We began with a 90-residue minibinder and its target, a phage protein from Eubacterium.

Target: MAEQKIHDINKVKVDGVEVSISKARLEDIETIEAMSDMQAGDALAIIPLFRKLFGDDYTRIKTELKGDNETLSIEKMSEWFGAVLEELGAKN

Starting design: EEEEEEEEEEEESNFYIGLAIFFKLFILKLRRRRLLRRRRRGEGDEEDEEEEARYEALIREAQAEARRYMRKLRRRDRILFRIILIAAAQ

A model of the two together, with the target as the first chain:
């Protein structure tokens, strides 16, 4: 019988930063629109995407990824999230 | 049944990996754009030229990877990814 992991469902930790990701949000049309805008050259489309994906966790994730550094780049956050997606894909 | 559950998990896995590839492409294109801006302003050197070629190769590789993963996706996911792939070809 498969155990229900209420506390760990959709949770991933990369570089010491934990996130819960809703699969429904990843499949949402707004996510696909944002990804399409990013690929078409609108780099700032990633920001509303991250806000929608992370919800109330957005500010915490930024703070934790920034750590003691003076800045947090879009590049760093994107690399982290790419690793989050790879981890989600590897769990299967 | 367990076989159906495994196929569903594999298809879901391919969806996440496909999205990860698009984030890799995004980052690579950002880095390439930064180098191109430097060269346009006359600030580039031979190391920047070699690095630009490296990013272009990495971008081509990631695009090929994205196309391979699209073939592994279920129909509904392929429709979504096709929109992104068309935009990425710009």
């Amino acid at each position: 019988m498969a155990e229900q992991k209420i506390h760990d469902i959709n949770k991933v930790k990369v570089d010491g930063v934990e996130v819960s990701i809703s699969k429904a949000r990843l499949e949402d049309i707004e996510t696909i629109e944002a990804m399409s805008d990013m690929q078409a050259g609108d780099a700032l489309a990633i920001i509303p995407l991250f806000r929608k994906l992370f919800g109330d966790d957005y500010t915490r994730i930024k703070t934790e990824l920034k750590g003691d550094n003076e800045t947090l780049s879009i590049e760093k956050m994107s690399e982290w999230f790419g690793a989050v997606l790879e981890e989600l894909g590897a769990k299967n | 049944e367990e076989e159906e559950e495994e196929e569903e998990e594999e298809e879901e896995s391919n969806f996440y990996i496909g999205l990860a590839i698009f984030f890799k492409l995004f980052i690579l294109k950002l880095r390439r754009r930064r180098l191109l801006r430097r060269r346009r302003r006359g600030e580039g050197d031979e190391e920047d030229e070699e690095e630009e070629a490296r990013y272009e190769a990495l971008i081509r590789e990631a695009q090929a990877e994205a196309r391979r993963y699209m073939r592994k996706l279920r129909r509904r996911d392929r429709i979504l990814f096709r929109i992104i792939l068309i935009a990425a070809a710009q």

The binder lay mainly along its first helix. Tyr16, Phe23 and Phe26 met a largely hydrophobic stretch of the target's helices, while Arg31 and Arg34 paired with target glutamates. The third helix added contacts around the target's Ile32 and Met35. Every structure and outcome here was computed, and none was tested experimentally.

## I17Y and F23D

Following I17Y and F23D, predicted binding fell sharply. The binder's Ile17 had touched the target's Glu86 and Gly89, and its Phe23 had sat among target residues including Met38, Phe50 and Phe81. The mutant could not be placed reliably. Burying a charge there was probably costly, though the changes were not separated.

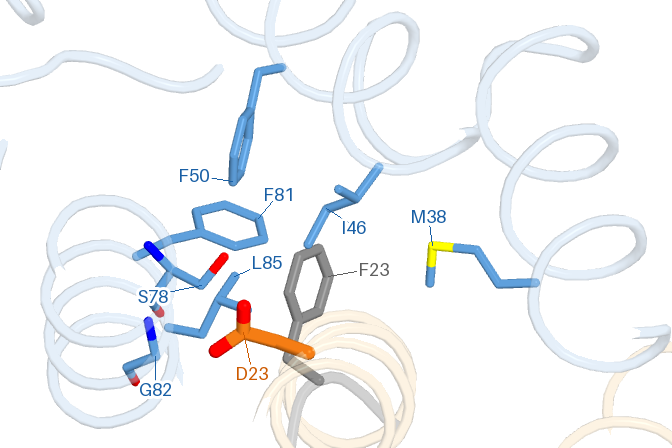
F23D near the target's Met38, Phe50 and Phe81, with the old side chain gray, the new one orange and target residues blue. The close-ups each come from a single predicted structure, whose polar contacts are dashed; only those that persist from model to model count as bonds in the text.

## L19M and F22L

Introduced together, L19M and F22L left predicted binding about the same. Met19 kept the target's Leu26 and Leu85 and also reached Met35. Leu22, like the phenylalanine, touched the target's Met35 and hydrogen-bonded through the backbone to Gln39. Both positions seemed to tolerate another hydrophobic side chain, but the baseline stayed.

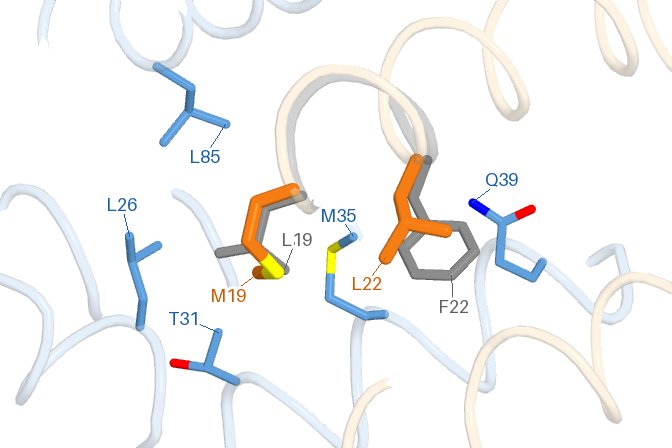
L19M and F22L with the target's Leu26, Met35, Gln39 and Leu85.

## Y16L

Next came Y16L, a far looser binder than the baseline in the model. Tyr16 had spanned the target's Lys23, Leu26, Leu85, Leu88 and Gly89. With leucine, no dependable binding arrangement emerged, suggesting that this patch needed the broad ring.

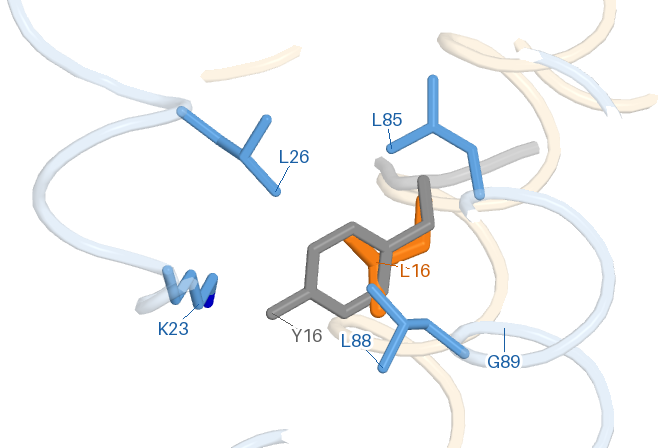
Y16L with the target's Lys23, Leu26, Leu85 and Leu88.

## A20G

For A20G, the prediction was a decrease in binding. Ala20 had rested against the target's Leu85, which glycine only grazed. Losing the methyl group probably cost packing, and glycine may also have loosened the helix.

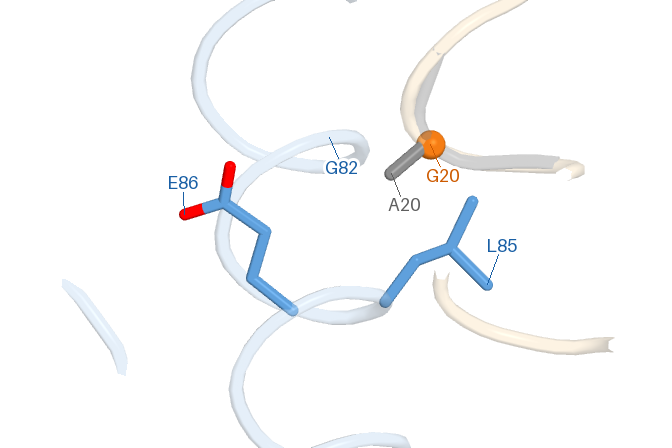
A20G beside the target's Gly82, Leu85 and Glu86.

## Q63F

Following Q63F, predicted binding was enhanced, and this mutant became the baseline. Position 63, in the binder's second helix, made no lasting target contact with either side chain. Elsewhere, the target's Gln39 gained contacts with the binder's Leu25 and Lys29 and lost one with Ile84. The effect may have been indirect, since local contacts did not explain it.

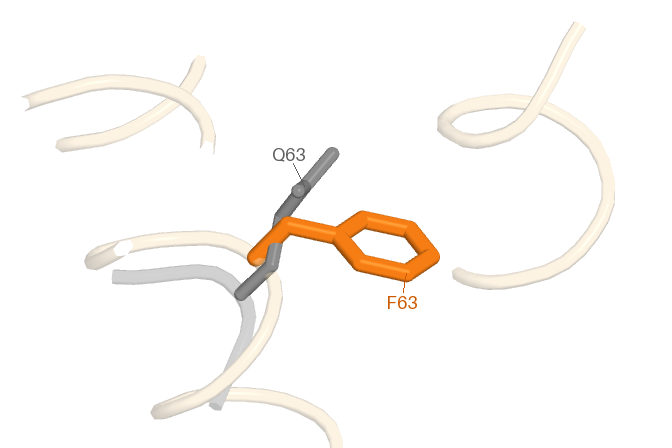
Q63F, with no target residue close enough to be drawn.

## I27A

On this new baseline, I27A had little effect on modelled binding and was not kept. Ile27 had touched the target's Ser78 and Glu79, whereas alanine touched Glu75 and Glu79. This polar edge apparently did not require a large hydrophobic group.

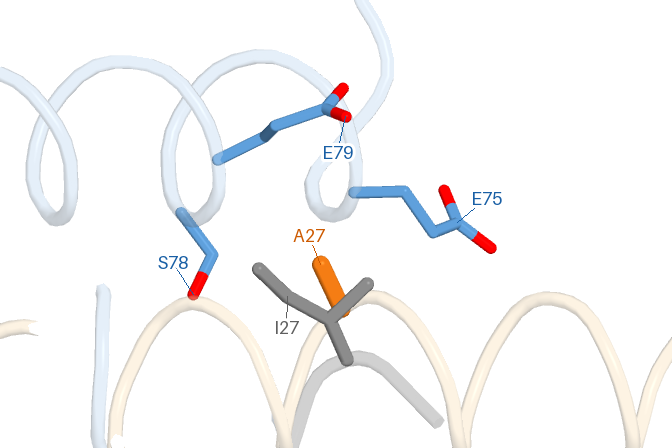
I27A with the target's Glu75, Ser78 and Glu79.

## F23L and R74Y

The mutant carrying F23L and R74Y was predicted to bind far more loosely than the baseline. The binder's Phe23 had filled the hydrophobic pocket, while Arg74, in a loop, had only brushed the target's Glu27. No reliable complex emerged. The pocket change was the likelier cause, but this pair alone could not show that.

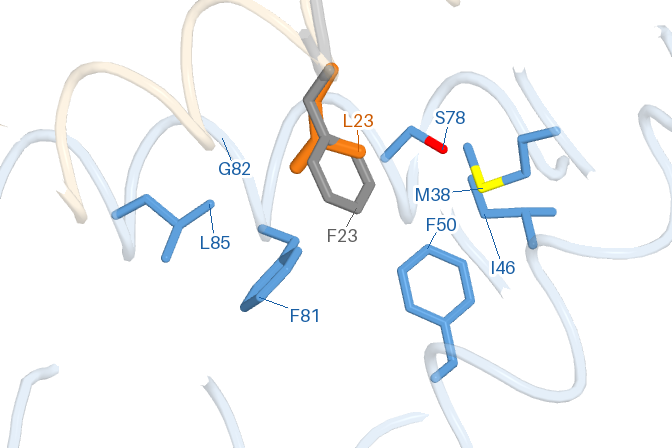
F23L among the target's Met38, Ile46, Phe50 and Phe81.

## F23L

For F23L alone, the computed result was a large decrease in binding, again without a trustworthy placement. So this change was sufficient without R74Y. Leucine is hydrophobic but smaller than phenylalanine, and presumably could not fill the space among the target's Met35, Met38, Phe50 and Phe81.

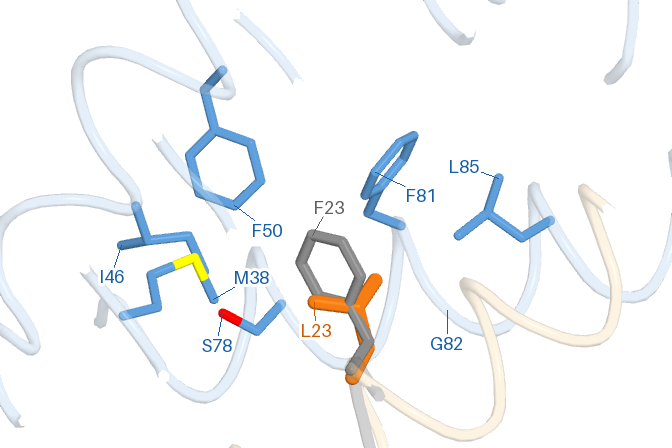
F23L with the target's Met38, Phe50, Phe81 and Leu85.

## Y16L with Phe63 in place

Following Y16L on this baseline, predicted binding was greatly reduced. This time the mutant could be placed, and leucine touched the same target residues as tyrosine: Lys23, Leu26, Leu88 and Gly89. However, the binder's Phe26 lost the target's Ile74 and Ser78. Having the same neighbors apparently did not mean fitting as well.

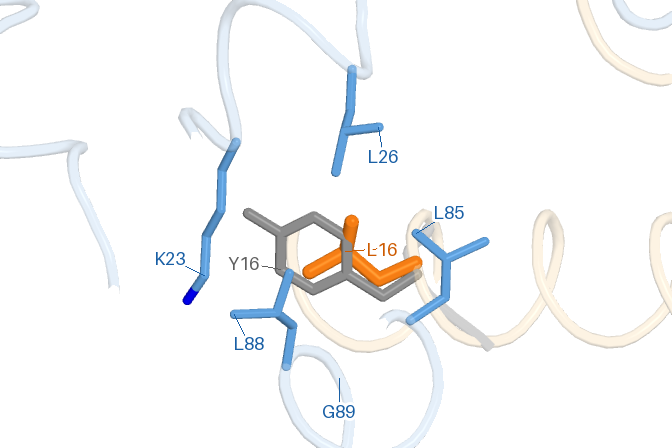
Y16L with the target's Lys23, Leu26, Leu88 and Gly89.

## E9R and A20V

Introduced together, E9R and A20V severely impaired predicted binding, leaving the binder's position uncertain. Glu9 had scarcely reached the target's Asn92, while Ala20 had sat against its Leu85. Branched valine may have crowded that spot, although the charge reversal could also have contributed.

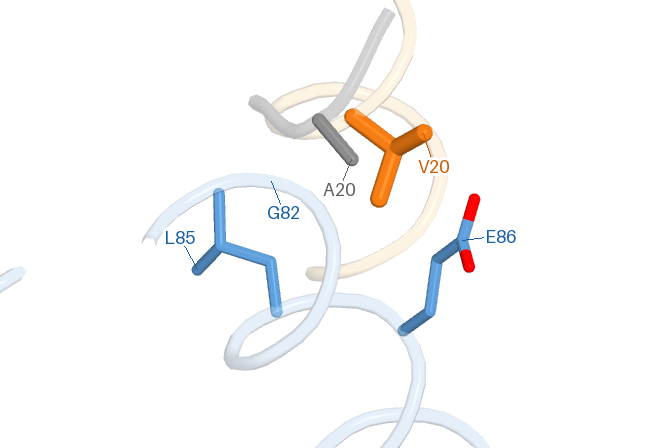
A20V beside the target's Gly82, Leu85 and Glu86.

## R34E and I84V

We then had R34E with I84V, a looser binder than the baseline by prediction. Arg34 had formed a salt bridge with the target's Glu75, and glutamate made no steady contact. Shortening Ile84 to valine kept the target's Met35 but lost Ile32. Either loss could have mattered.

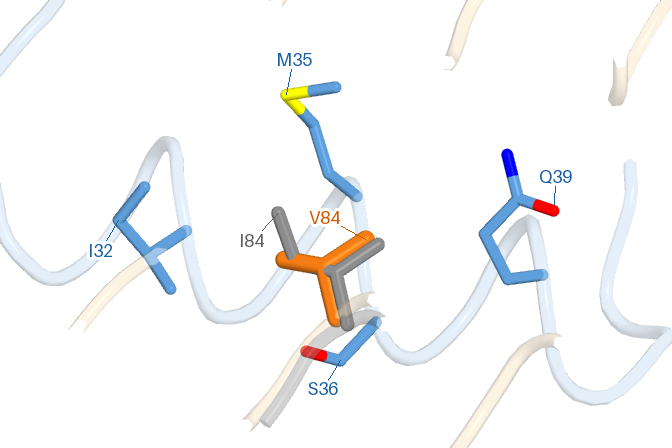
I84V with the target's Ile32, Met35, Ser36 and Gln39.

## A20G with Phe63 in place

For A20G on this baseline, the prediction was again a decrease in binding. Glycine only skimmed the target's Gly82 and Leu85, and the binder's Leu19 also lost Leu85. Both results suggested that alanine's methyl group helped seat the helix.

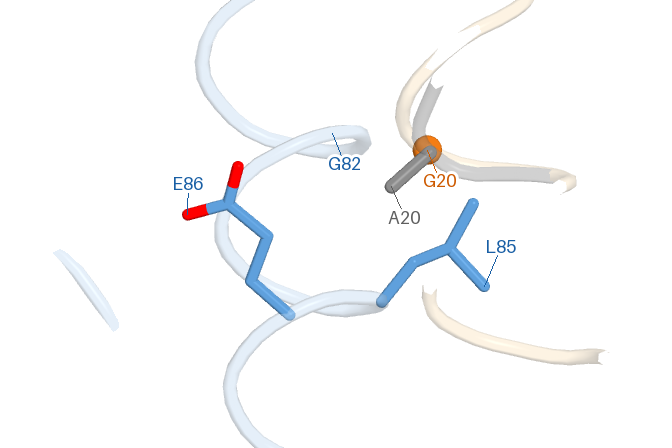
A20G with the target's Gly82, Leu85 and Glu86.

## F23Y

Following F23Y, predicted binding dropped steeply, and no convincing complex formed. Tyrosine kept the ring but added a hydroxyl where phenylalanine had met the target's Ile46, Phe50 and Phe81. The pocket probably lacked room or a polar partner for it.

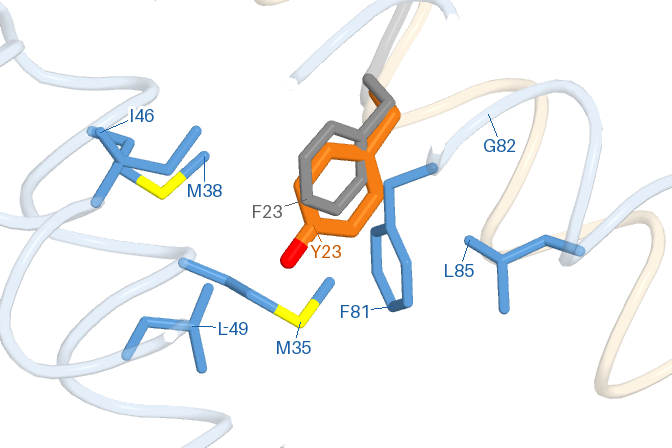
F23Y among the target's Met35, Ile46, Leu49 and Phe81.

## F15L

When introduced into the baseline, F15L greatly impaired modelled binding. Phe15 had lain against the target's Leu26 and Glu27. Leucine kept Glu27 but traded Leu26 for Lys23, and the binder's Tyr16 lost Lys23. The ring may have supported this end of the interface, though these shifts only partly explained so large a loss.

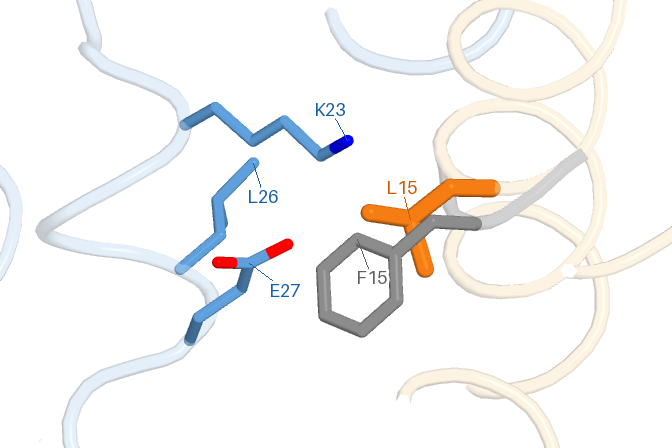
F15L with the target's Lys23, Leu26 and Glu27.

## I17L and I27V

The mutant with I17L and I27V was predicted to bind more tightly than the baseline, and replaced it. Leu17 reached the target's Glu86 as well as Gly89, while Val27 kept Glu79 and gave up Ser78. The binder's Tyr16 gained contact with the target's Leu85 and a hydrogen bond to the Lys23 backbone, although Glu12 lost its salt bridge to Lys23. The helix may have settled better, but neither change could be credited alone.

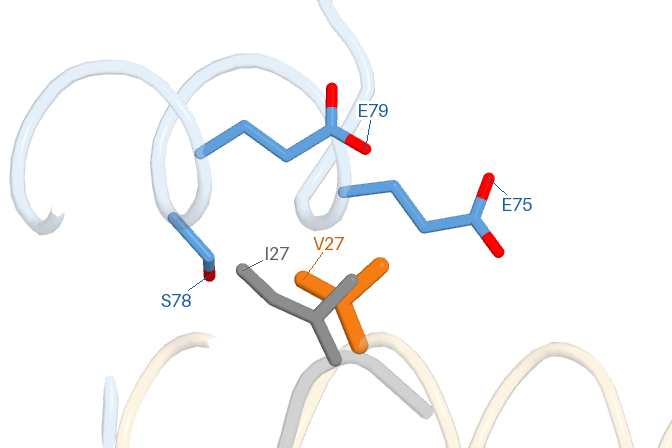
I27V with the target's Glu75, Ser78 and Glu79.

## S13A and A88V

For S13A with A88V, the computed result was a large decrease in binding. Ser13 had hydrogen-bonded to the backbone of the target's Gly89 and touched Asn92. Alanine, lacking the hydroxyl, kept only packing against Gly89. Val88 hardly met the target's Gln39, where alanine had packed, and the binder's Phe23 lost the target's Met35 and Met38. Either change might have unseated the binder.

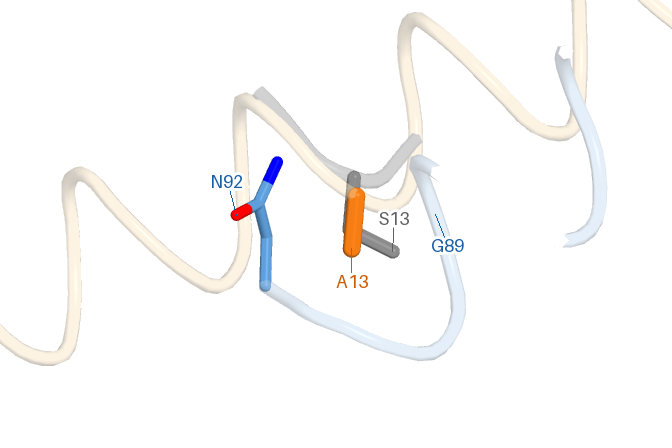
S13A with the target's Gly89 and Asn92.

## What this target wanted

The best design carried Q63F, I17L and I27V, and was predicted to bind far better than the start, with a confidently modelled interface.

Final design: EEEEEEEEEEEESNFYLGLAIFFKLFVLKLRRRRLLRRRRRGEGDEEDEEEEARYEALIREAFAEARRYMRKLRRRDRILFRIILIAAAQ

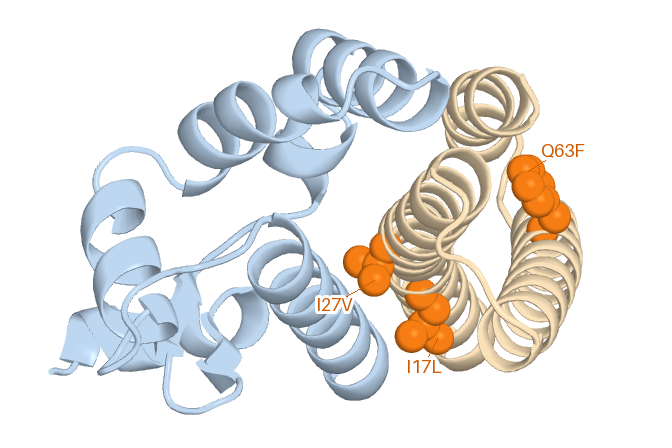
The final complex, with the target pale blue, the binder pale orange and side chains that differ from the start as orange spheres.

The predictions favored a first helix anchored by aromatic side chains. The binder needed phenylalanine at 23 for the pocket around the target's Phe50 and Phe81, tyrosine at 16 across the target's Leu26 and Leu88, and phenylalanine at 15. The binder's Phe26 also packed extensively, though it was never varied. Alanine suited position 20, against the target's Leu85.

Binder positions 19, 22 and 27 accepted other nonpolar side chains. Leu17 and Val27 were favored as a pair, and Phe63 helped from outside the interface. On weaker evidence from paired changes, the predictions also favored keeping the binder's Ser13 for its hydrogen bond, Arg34 opposite the target's Glu75, and Ile84 and Ala88 in the third helix.

They argued against leucine in place of the rings at 15, 16 or 23, a polar group at 23, and glycine, or possibly a bulkier residue, at 20.